Designing a minibinder against the transcriptional regulator CriR

Target, CriR from Enterobacterales (possibly a single domain): MTEPLTLLIVEDETLLAEMHAEYIRHIPGFKQIWLAGNLAQARMMIDRFKPGLILLDNYLPDGKGITLLHELMQSRYPGGVVFTTAASDMETVAEAVT

Starting binder: QKLRRVRIKASDGRVVNAFVLVVKEGDQIIVFLFDPGYKESYKSFLLAVTLAVLIFLGEREGRRDKREEIIIIIKLIYN

Structure prediction before any mutation:
Amino acid sequence: MTEPLTLLIVEDETLLAEMHAEYIRHIPGFKQIWLAGNLAQARMMIDRFKPGLILLDNYLPDGKGITLLHELMQSRYPGGVVFTTAASDMETVAEAVT
Amino acid sequence: QKLRRVRIKASDGRVVNAFVLVVKEGDQIIVFLFDPGYKESYKSFLLAVTLAVLIFLGEREGRRDKREEIIIIIKLIYN
Repeated sequence: MTEPLTLLIVEDETLLAEMHAEYIRHIPGFKQIWLAGNLAQARMMIDRFKPGLILLDNYLPDGKGITLLHELMQSRYPGGVVFTTAASDMETVAEAVT
Repeated sequence: QKLRRVRIKASDGRVVNAFVLVVKEGDQIIVFLFDPGYKESYKSFLLAVTLAVLIFLGEREGRRDKREEIIIIIKLIYN
């Protein structure tokens, strides 16, 4: 069973966010893609639109994406997350979630 | 929930190297992408992120191996 997904891309570099959207549009199953350039906008759009998948970058102008990720985990947000960060963060982040 | 090294070869010969961790908590699926080059090359990062999205979709649907779909999508984007 495969239902169409909605996607929120959280990325402050606008050109990069648009390129992610373009690459992902080649994948069947996404019916709507939104862009947010910072955490404040992302939180507002998550609350309003309830995206099925959130593509979340860690380094944003108003804070780190890991703070939003923790909020989504604690609230048991039903949508999924693809969380992106530098490899140097791997040990810290992996230990926190495993 | 195992850390995985992910390598894919694009049709132009480019290899994407990244580390992926999939965490499932109840109904929630989180795919972590740890990129050594992290935005140093947009093309490499775009491929790695696209792969992470495909991994998420496979986990959501209970399907594991989507290598051929990944190769096809990369060819479409880069050709």

Every structure and binding outcome here comes from computation, not from experiment.

1. In the V23E, K24R, Y42K mutant, the binder's predicted hold on the target is essentially unchanged. In the binder's helix, Y42 hydrogen-bonds to target E13 and rests against target L16. Lysine does a similar job, forming a salt bridge with E13 while still reaching L16. Binder positions 23 and 24, in strand 2, have little or no contact before or after. The starting design stays.

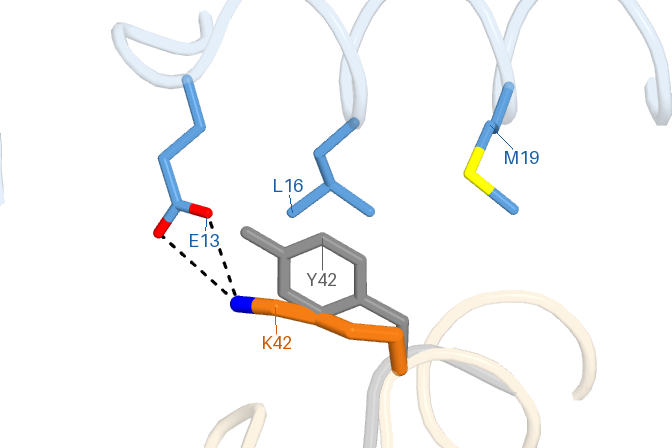
Y42K beside target E13, L16 and M19, with the old side chain gray, the new one orange and target residues blue. Only one of the repeated predictions is pictured each time, with dashes for its possible hydrogen bonds; only those that persist from model to model count as bonds in the text.

2. Together, L3Q, F34L and L46S are predicted to be affinity-neutral. Binder loop residue 3 lets go of target M90, while leucine at 34, in strand 3, keeps target T85, M90 and V93 but not D89. In the helix, S46 loses target L16 and gains hydrogen bonding to target H20, which may offset the lost packing. None of these is kept.

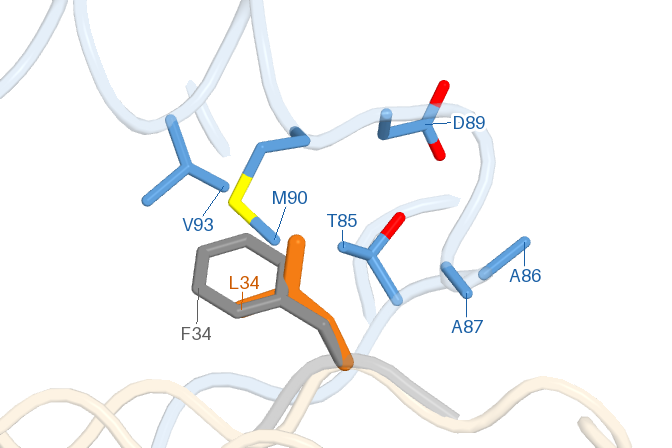
F34L with target T85, D89, M90 and V93.

3. Predicted binding strength for the D27N mutant seems level with the best design so far. This removes a negative charge from a binder loop, but neither aspartate nor asparagine makes a lasting contact with the target. D27 stays.

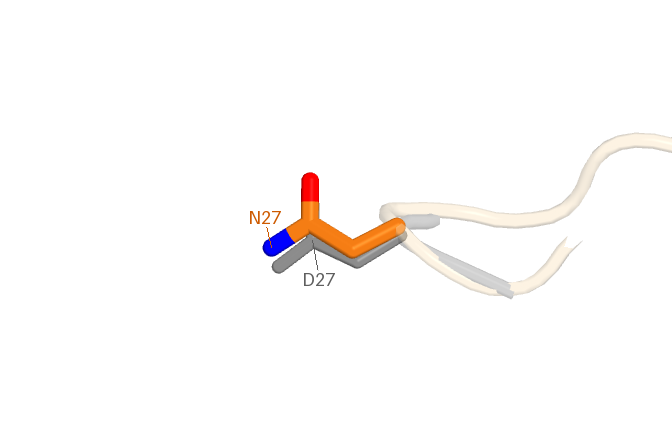
D27N, with no target residue near enough to draw.

4. Binding after I30Y, L33H and K39R is predicted to be far weaker. Binder I30 and L33 belong to strand 3, which pairs with the target strand running through V81, F83 and T85. I30 nestles against target L69, M73 and V81, L33 covers target T84, and loop residue K39 forms salt bridges with target E11, E13 and D57. The mutant cannot be placed reliably on the target. Extra bulk at 30, polarity at 33 or a reshaped charge at 39 could each be responsible, and all are dropped.

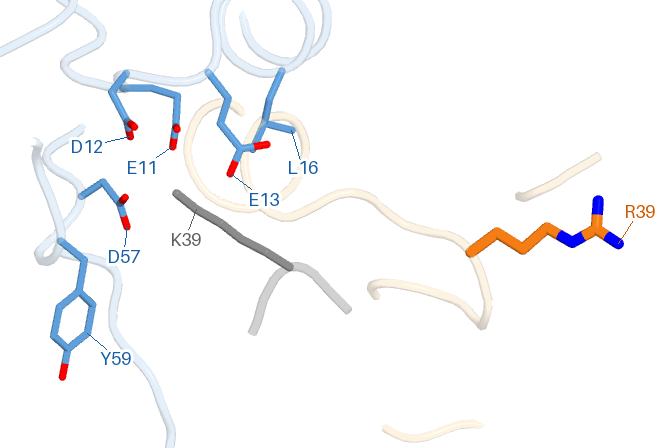
K39R, with the mutant laid onto the earlier design's pose, near target E11, E13 and D57.

5. In the V20I mutant, the binder's modelled grip is about the same. This strand 2 position does not engage the target with either side chain, so the added carbon probably has nothing to offer the interface. V20 is retained.

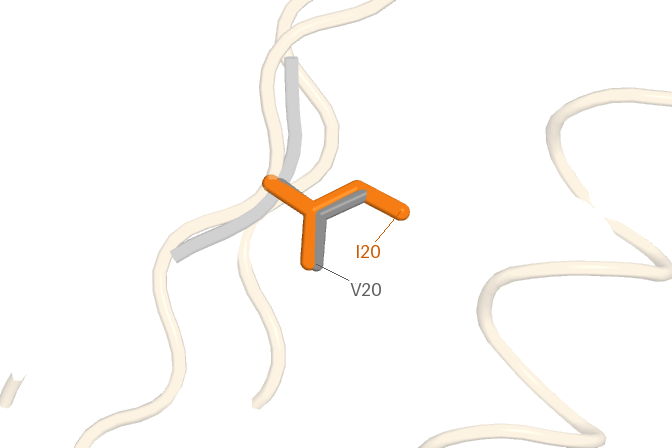
V20I, with no target residue within drawing range.

6. For the complex, V53R is predicted to be a strongly affinity-reducing substitution. V53, in the binder's helix, sits against target I24 and F30. Arginine keeps F30 but trades I24 for I27, and farther away binder K39 loses target E13 and L16, while binder Y38 shifts its hydrogen bonding from target D57 to the nearby backbone. A long, charged side chain probably suits this hydrophobic patch poorly and disturbs the wider fit. Valine stays.

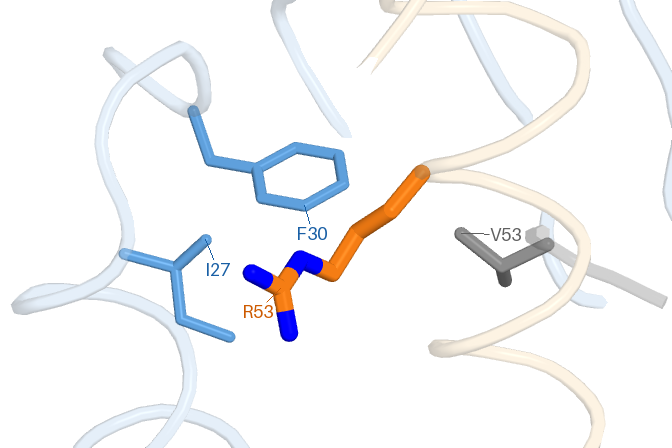
V53R by target I27 and F30, with the old binder laid onto the new pose.

7. Computed binding strength for the Y78F mutant looks on a par with the best design so far. Near the binder's C terminus, either ring leans on target Y23, suggesting that the hydroxyl adds little. The substitution is not adopted here.

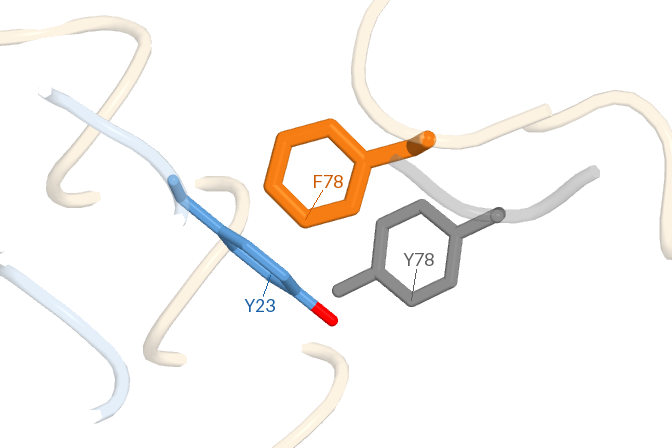
Y78F next to target Y23.

8. Binding after L46F, A52F, F56N and Y78E is expected to be much weaker. Along the binder's helix, F46 keeps target Y23 but loses L16, M19 and H20, and F52 takes over the contacts with target L53 and G80 that N56 gives up. Binder E78 leaves target Y23, and binder K39 and Y42 lose their bonds to target E13. The new rings may shift how the helix sits, though no single substitution can be blamed. The set is discarded.

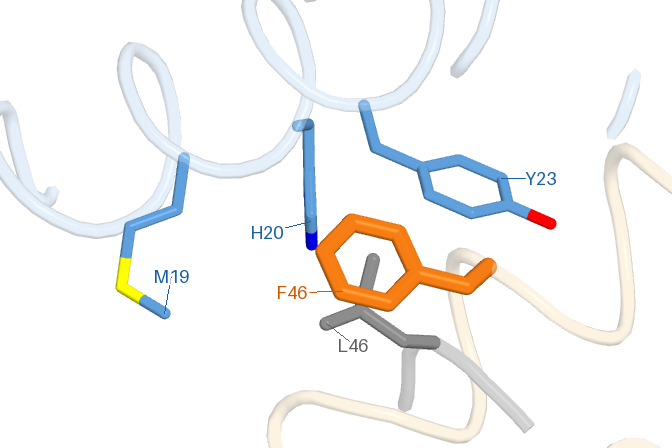
L46F near target M19, H20 and Y23, with the old binder laid onto the new pose.

9. With S11D, the binder is predicted to hold the target about as firmly as before. The new negative charge lands in a binder loop that makes no sustained target contact in either form. S11 remains.

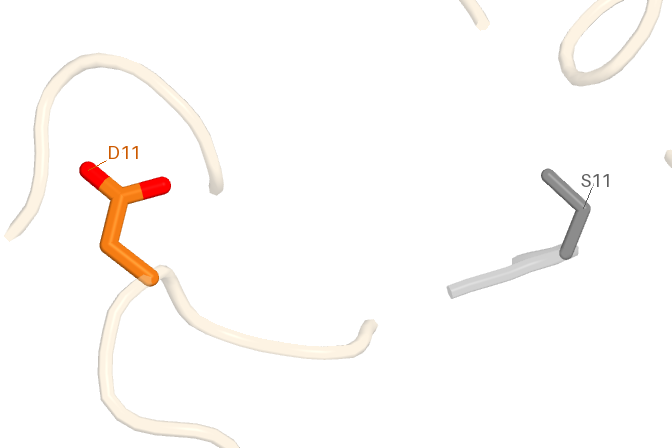
S11D, with the old binder laid onto the new pose and no target residue close enough to show.

10. The L21S, Y42N, R60W, I77F mutant is computed to be affinity-neutral. Binder S21 loses target A94, and N42 loses target E13 and L16. Late in the helix, W60 still lies against target L5 but gives up arginine's hydrogen bond to the backbone of target E3. In the C-terminal loop, F77 keeps target Y23 and H26. The lost contacts seem dispensable, unless the new aromatic rings compensate. Nothing carries forward.

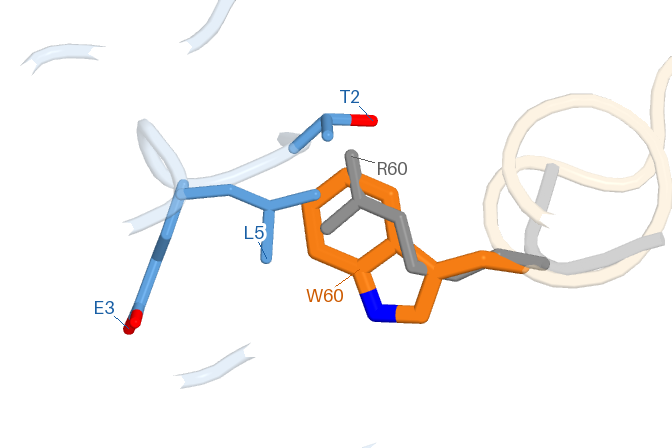
R60W with target T2, E3 and L5.

11. Predicted binding strength for the F19E, F45L, I77V mutant seems lower than for the best design so far. In the binder's helix, the F45 ring lies across target L16, H20 and T84, whereas leucine only grazes L16 and H20. Binder E19, in strand 2, loses target M90, and V77 loses target Y23 and H26. Thinner hydrophobic packing is a plausible cause, despite some new contacts elsewhere, but the substitutions' shares cannot be separated. All are dropped.

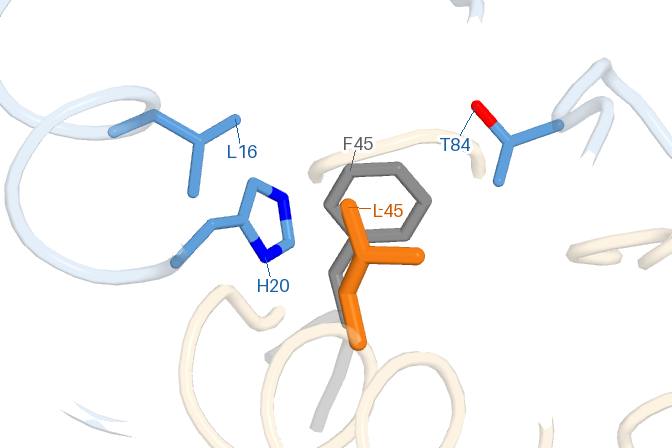
F45L with target L16, H20 and T84.

12. Modelled binding after L3Y, V31F and Y38N is far weaker. Beforehand, binder L3 touches target M90, the V31 backbone pairs with target V81 and F83, and loop residue Y38 hydrogen-bonds to target D57 while lying against Y59, T85 and A86. No dependable bound arrangement emerges for the mutant. A ring at 31 might crowd the paired strands, or asparagine might leave the tyrosine's site unfilled. The set is rejected.

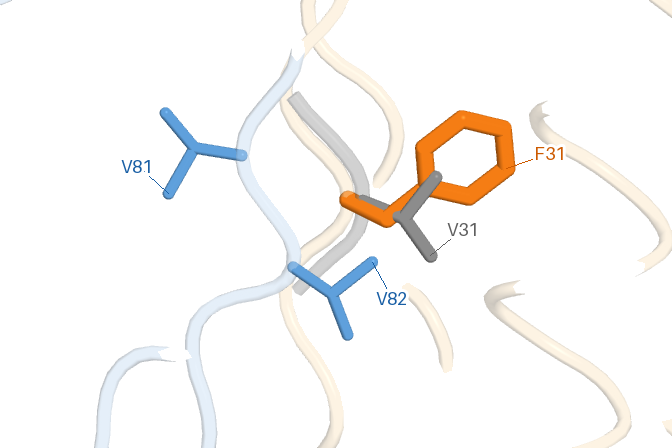
V31F beside target V81 and V82.

13. In the V22I, Y42K, I77L mutant, the binder's expected hold is much the same. Binder K42 again pairs with the oppositely charged target E13 and touches L16, and position 22 in strand 2 stays out of contact. L77 loses target Y23 and H26, which suggests that this C-terminal contact is not essential. The starting design is still the best so far.

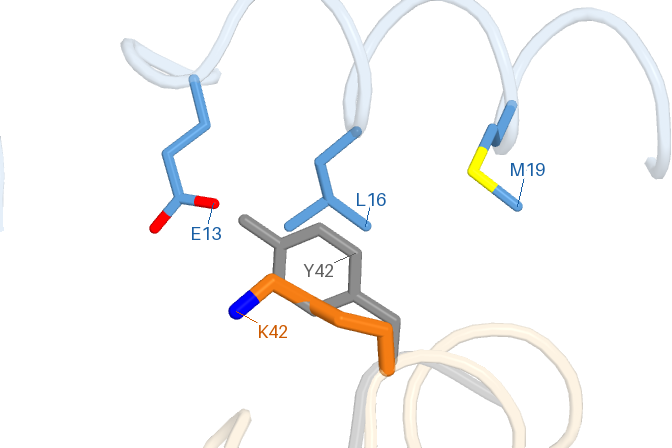
Y42K with target E13, L16 and M19.

14. Taken together, F19Y, L21V, Q28N and F34W are predicted to reduce affinity. Binder positions 19 and 21 lose target M90 and A94, respectively, and the shorter N28 no longer hydrogen-bonds to the backbone of target L72 and Y77. W34 touches target T85 and A87 but leaves D89, M90 and V93, and neighbouring binder D35 loses its backbone pairing with T85 and A87. Tryptophan's bulk may pry open this end of the strand, although it is not tested alone. None is kept.

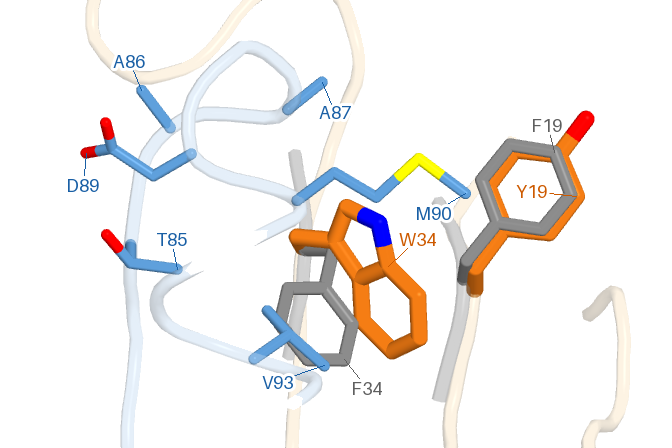
F34W and F19Y near target T85, A87, M90 and V93.

15. Predicted binding strength for the F32L, S44D, I73P, Y78F mutant seems higher than for the best design so far. In binder strand 3, L32 keeps target F83 and V93 but no longer reaches L69 or V97. Binder positions 44, in the helix, and 73, in strand 4, have no stable target contact before or after. F78, neutral when tried alone, only brushes target Y23. Elsewhere, binder R60 picks up target T2 and binder I77 loses target H26. These contacts do not explain the gain. All four substitutions carry forward.

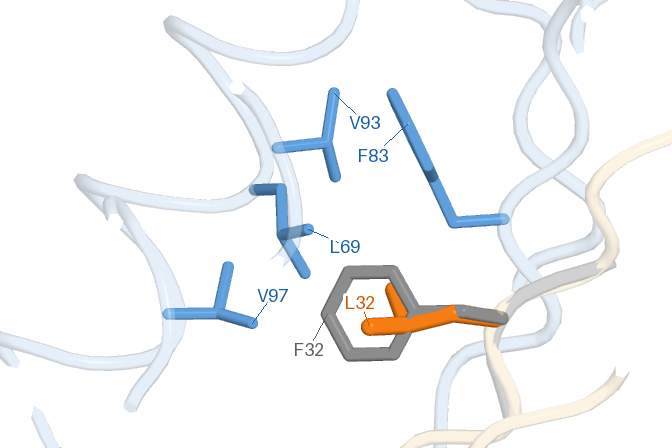
F32L among target L69, F83, V93 and V97.

16. Binding after L51A is predicted to be stronger. Neither residue at this position in the binder's helix keeps contact with the target, so the effect is presumably indirect. Alanine favors helices, and its small size may let this one settle differently against the rest of the binder. L51A joins the best design so far.

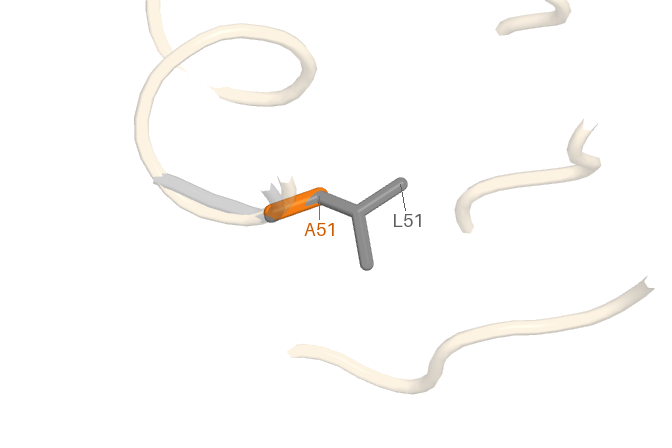
L51A, with no target residue close enough to appear.

17. In the R4Q, K43R, V53I mutant, the binder's computed hold is stronger. In the best design so far, binder V53 contacts only target F30, whereas isoleucine also reaches target I24 and V82. A slightly larger nonpolar side chain plausibly fills the patch where arginine fares so poorly. Binder positions 4, in strand 1, and 43, in the helix, stay clear of the target, but indirect contributions cannot be excluded. All three are kept.

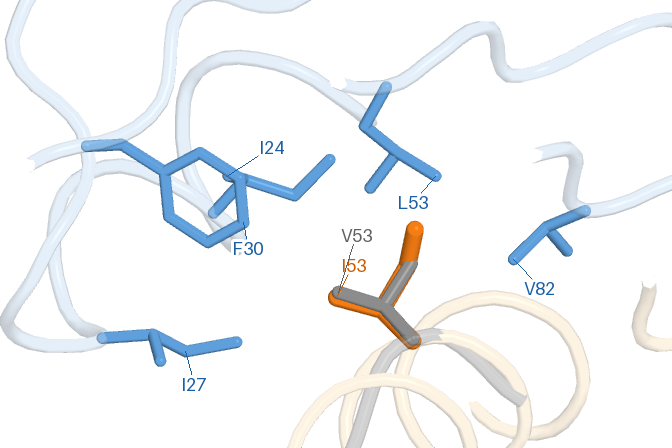
V53I with target I24, F30 and V82.

18. For the binder in complex with the target, V31L is predicted to be affinity-neutral. Leucine preserves the backbone hydrogen bonds to target V81 and F83 and the side-chain contact with target V82. The site apparently accepts a slightly larger aliphatic residue without benefiting from it, so V31 stays.

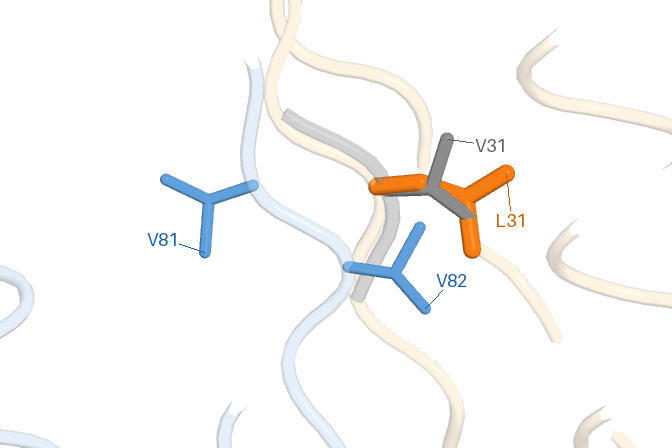
V31L beside target V81 and V82.

The best design overall is mutant 17, which carries R4Q, F32L, K43R, S44D, L51A, V53I, I73P and Y78F and is predicted to bind far better than the starting design.

Final binder: QKLQRVRIKASDGRVVNAFVLVVKEGDQIIVLLFDPGYKESYRDFLLAVTAAILIFLGEREGRRDKREEIIIPIKLIFN

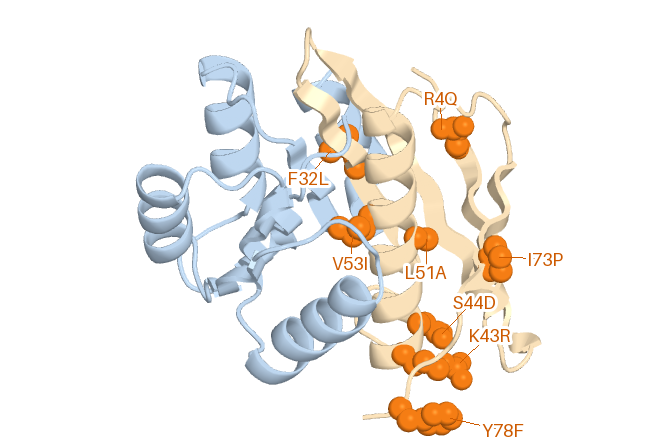
The whole final complex, with the target pale blue, the binder pale orange and side chains that differ from the start as orange spheres.

The predictions favor a binder that pairs a strand with the target and lays a helix beside it. Binder I29, V31, L33 and D35 make backbone hydrogen bonds along target V81 to A87, while binder Q28 reaches the backbone of target L72 and Y77. Nonpolar side chains suit the middle of this strand: isoleucine at 30, valine or leucine at 31, leucine at 32 and 33, and phenylalanine or leucine at 34. Mutants containing I30Y, V31F, L33H or F34W all fare worse, though always with other substitutions present.

In the following loop, the favored designs keep binder Y38 against target D57 and Y59, and the positive K39 at the acidic cluster of target E11, E13 and D57. Neither is varied alone. The binder's helix presents a hydrophobic face of F45, L46, V49, I53, L54, F56 and L57. Position 53 gives the clearest warning: isoleucine is part of an improvement, while arginine alone causes a large predicted loss. Mutants that remove the ring at 45 or 56, or add rings at 46 and 52, also do poorly as combinations.

Binder positions 42, 60 and 77 tolerate the swaps in several neutral mutants, and most substitutions away from the interface change little. Such positions are still worth exploring, since alanine at 51 improves predicted binding without any lasting target contact.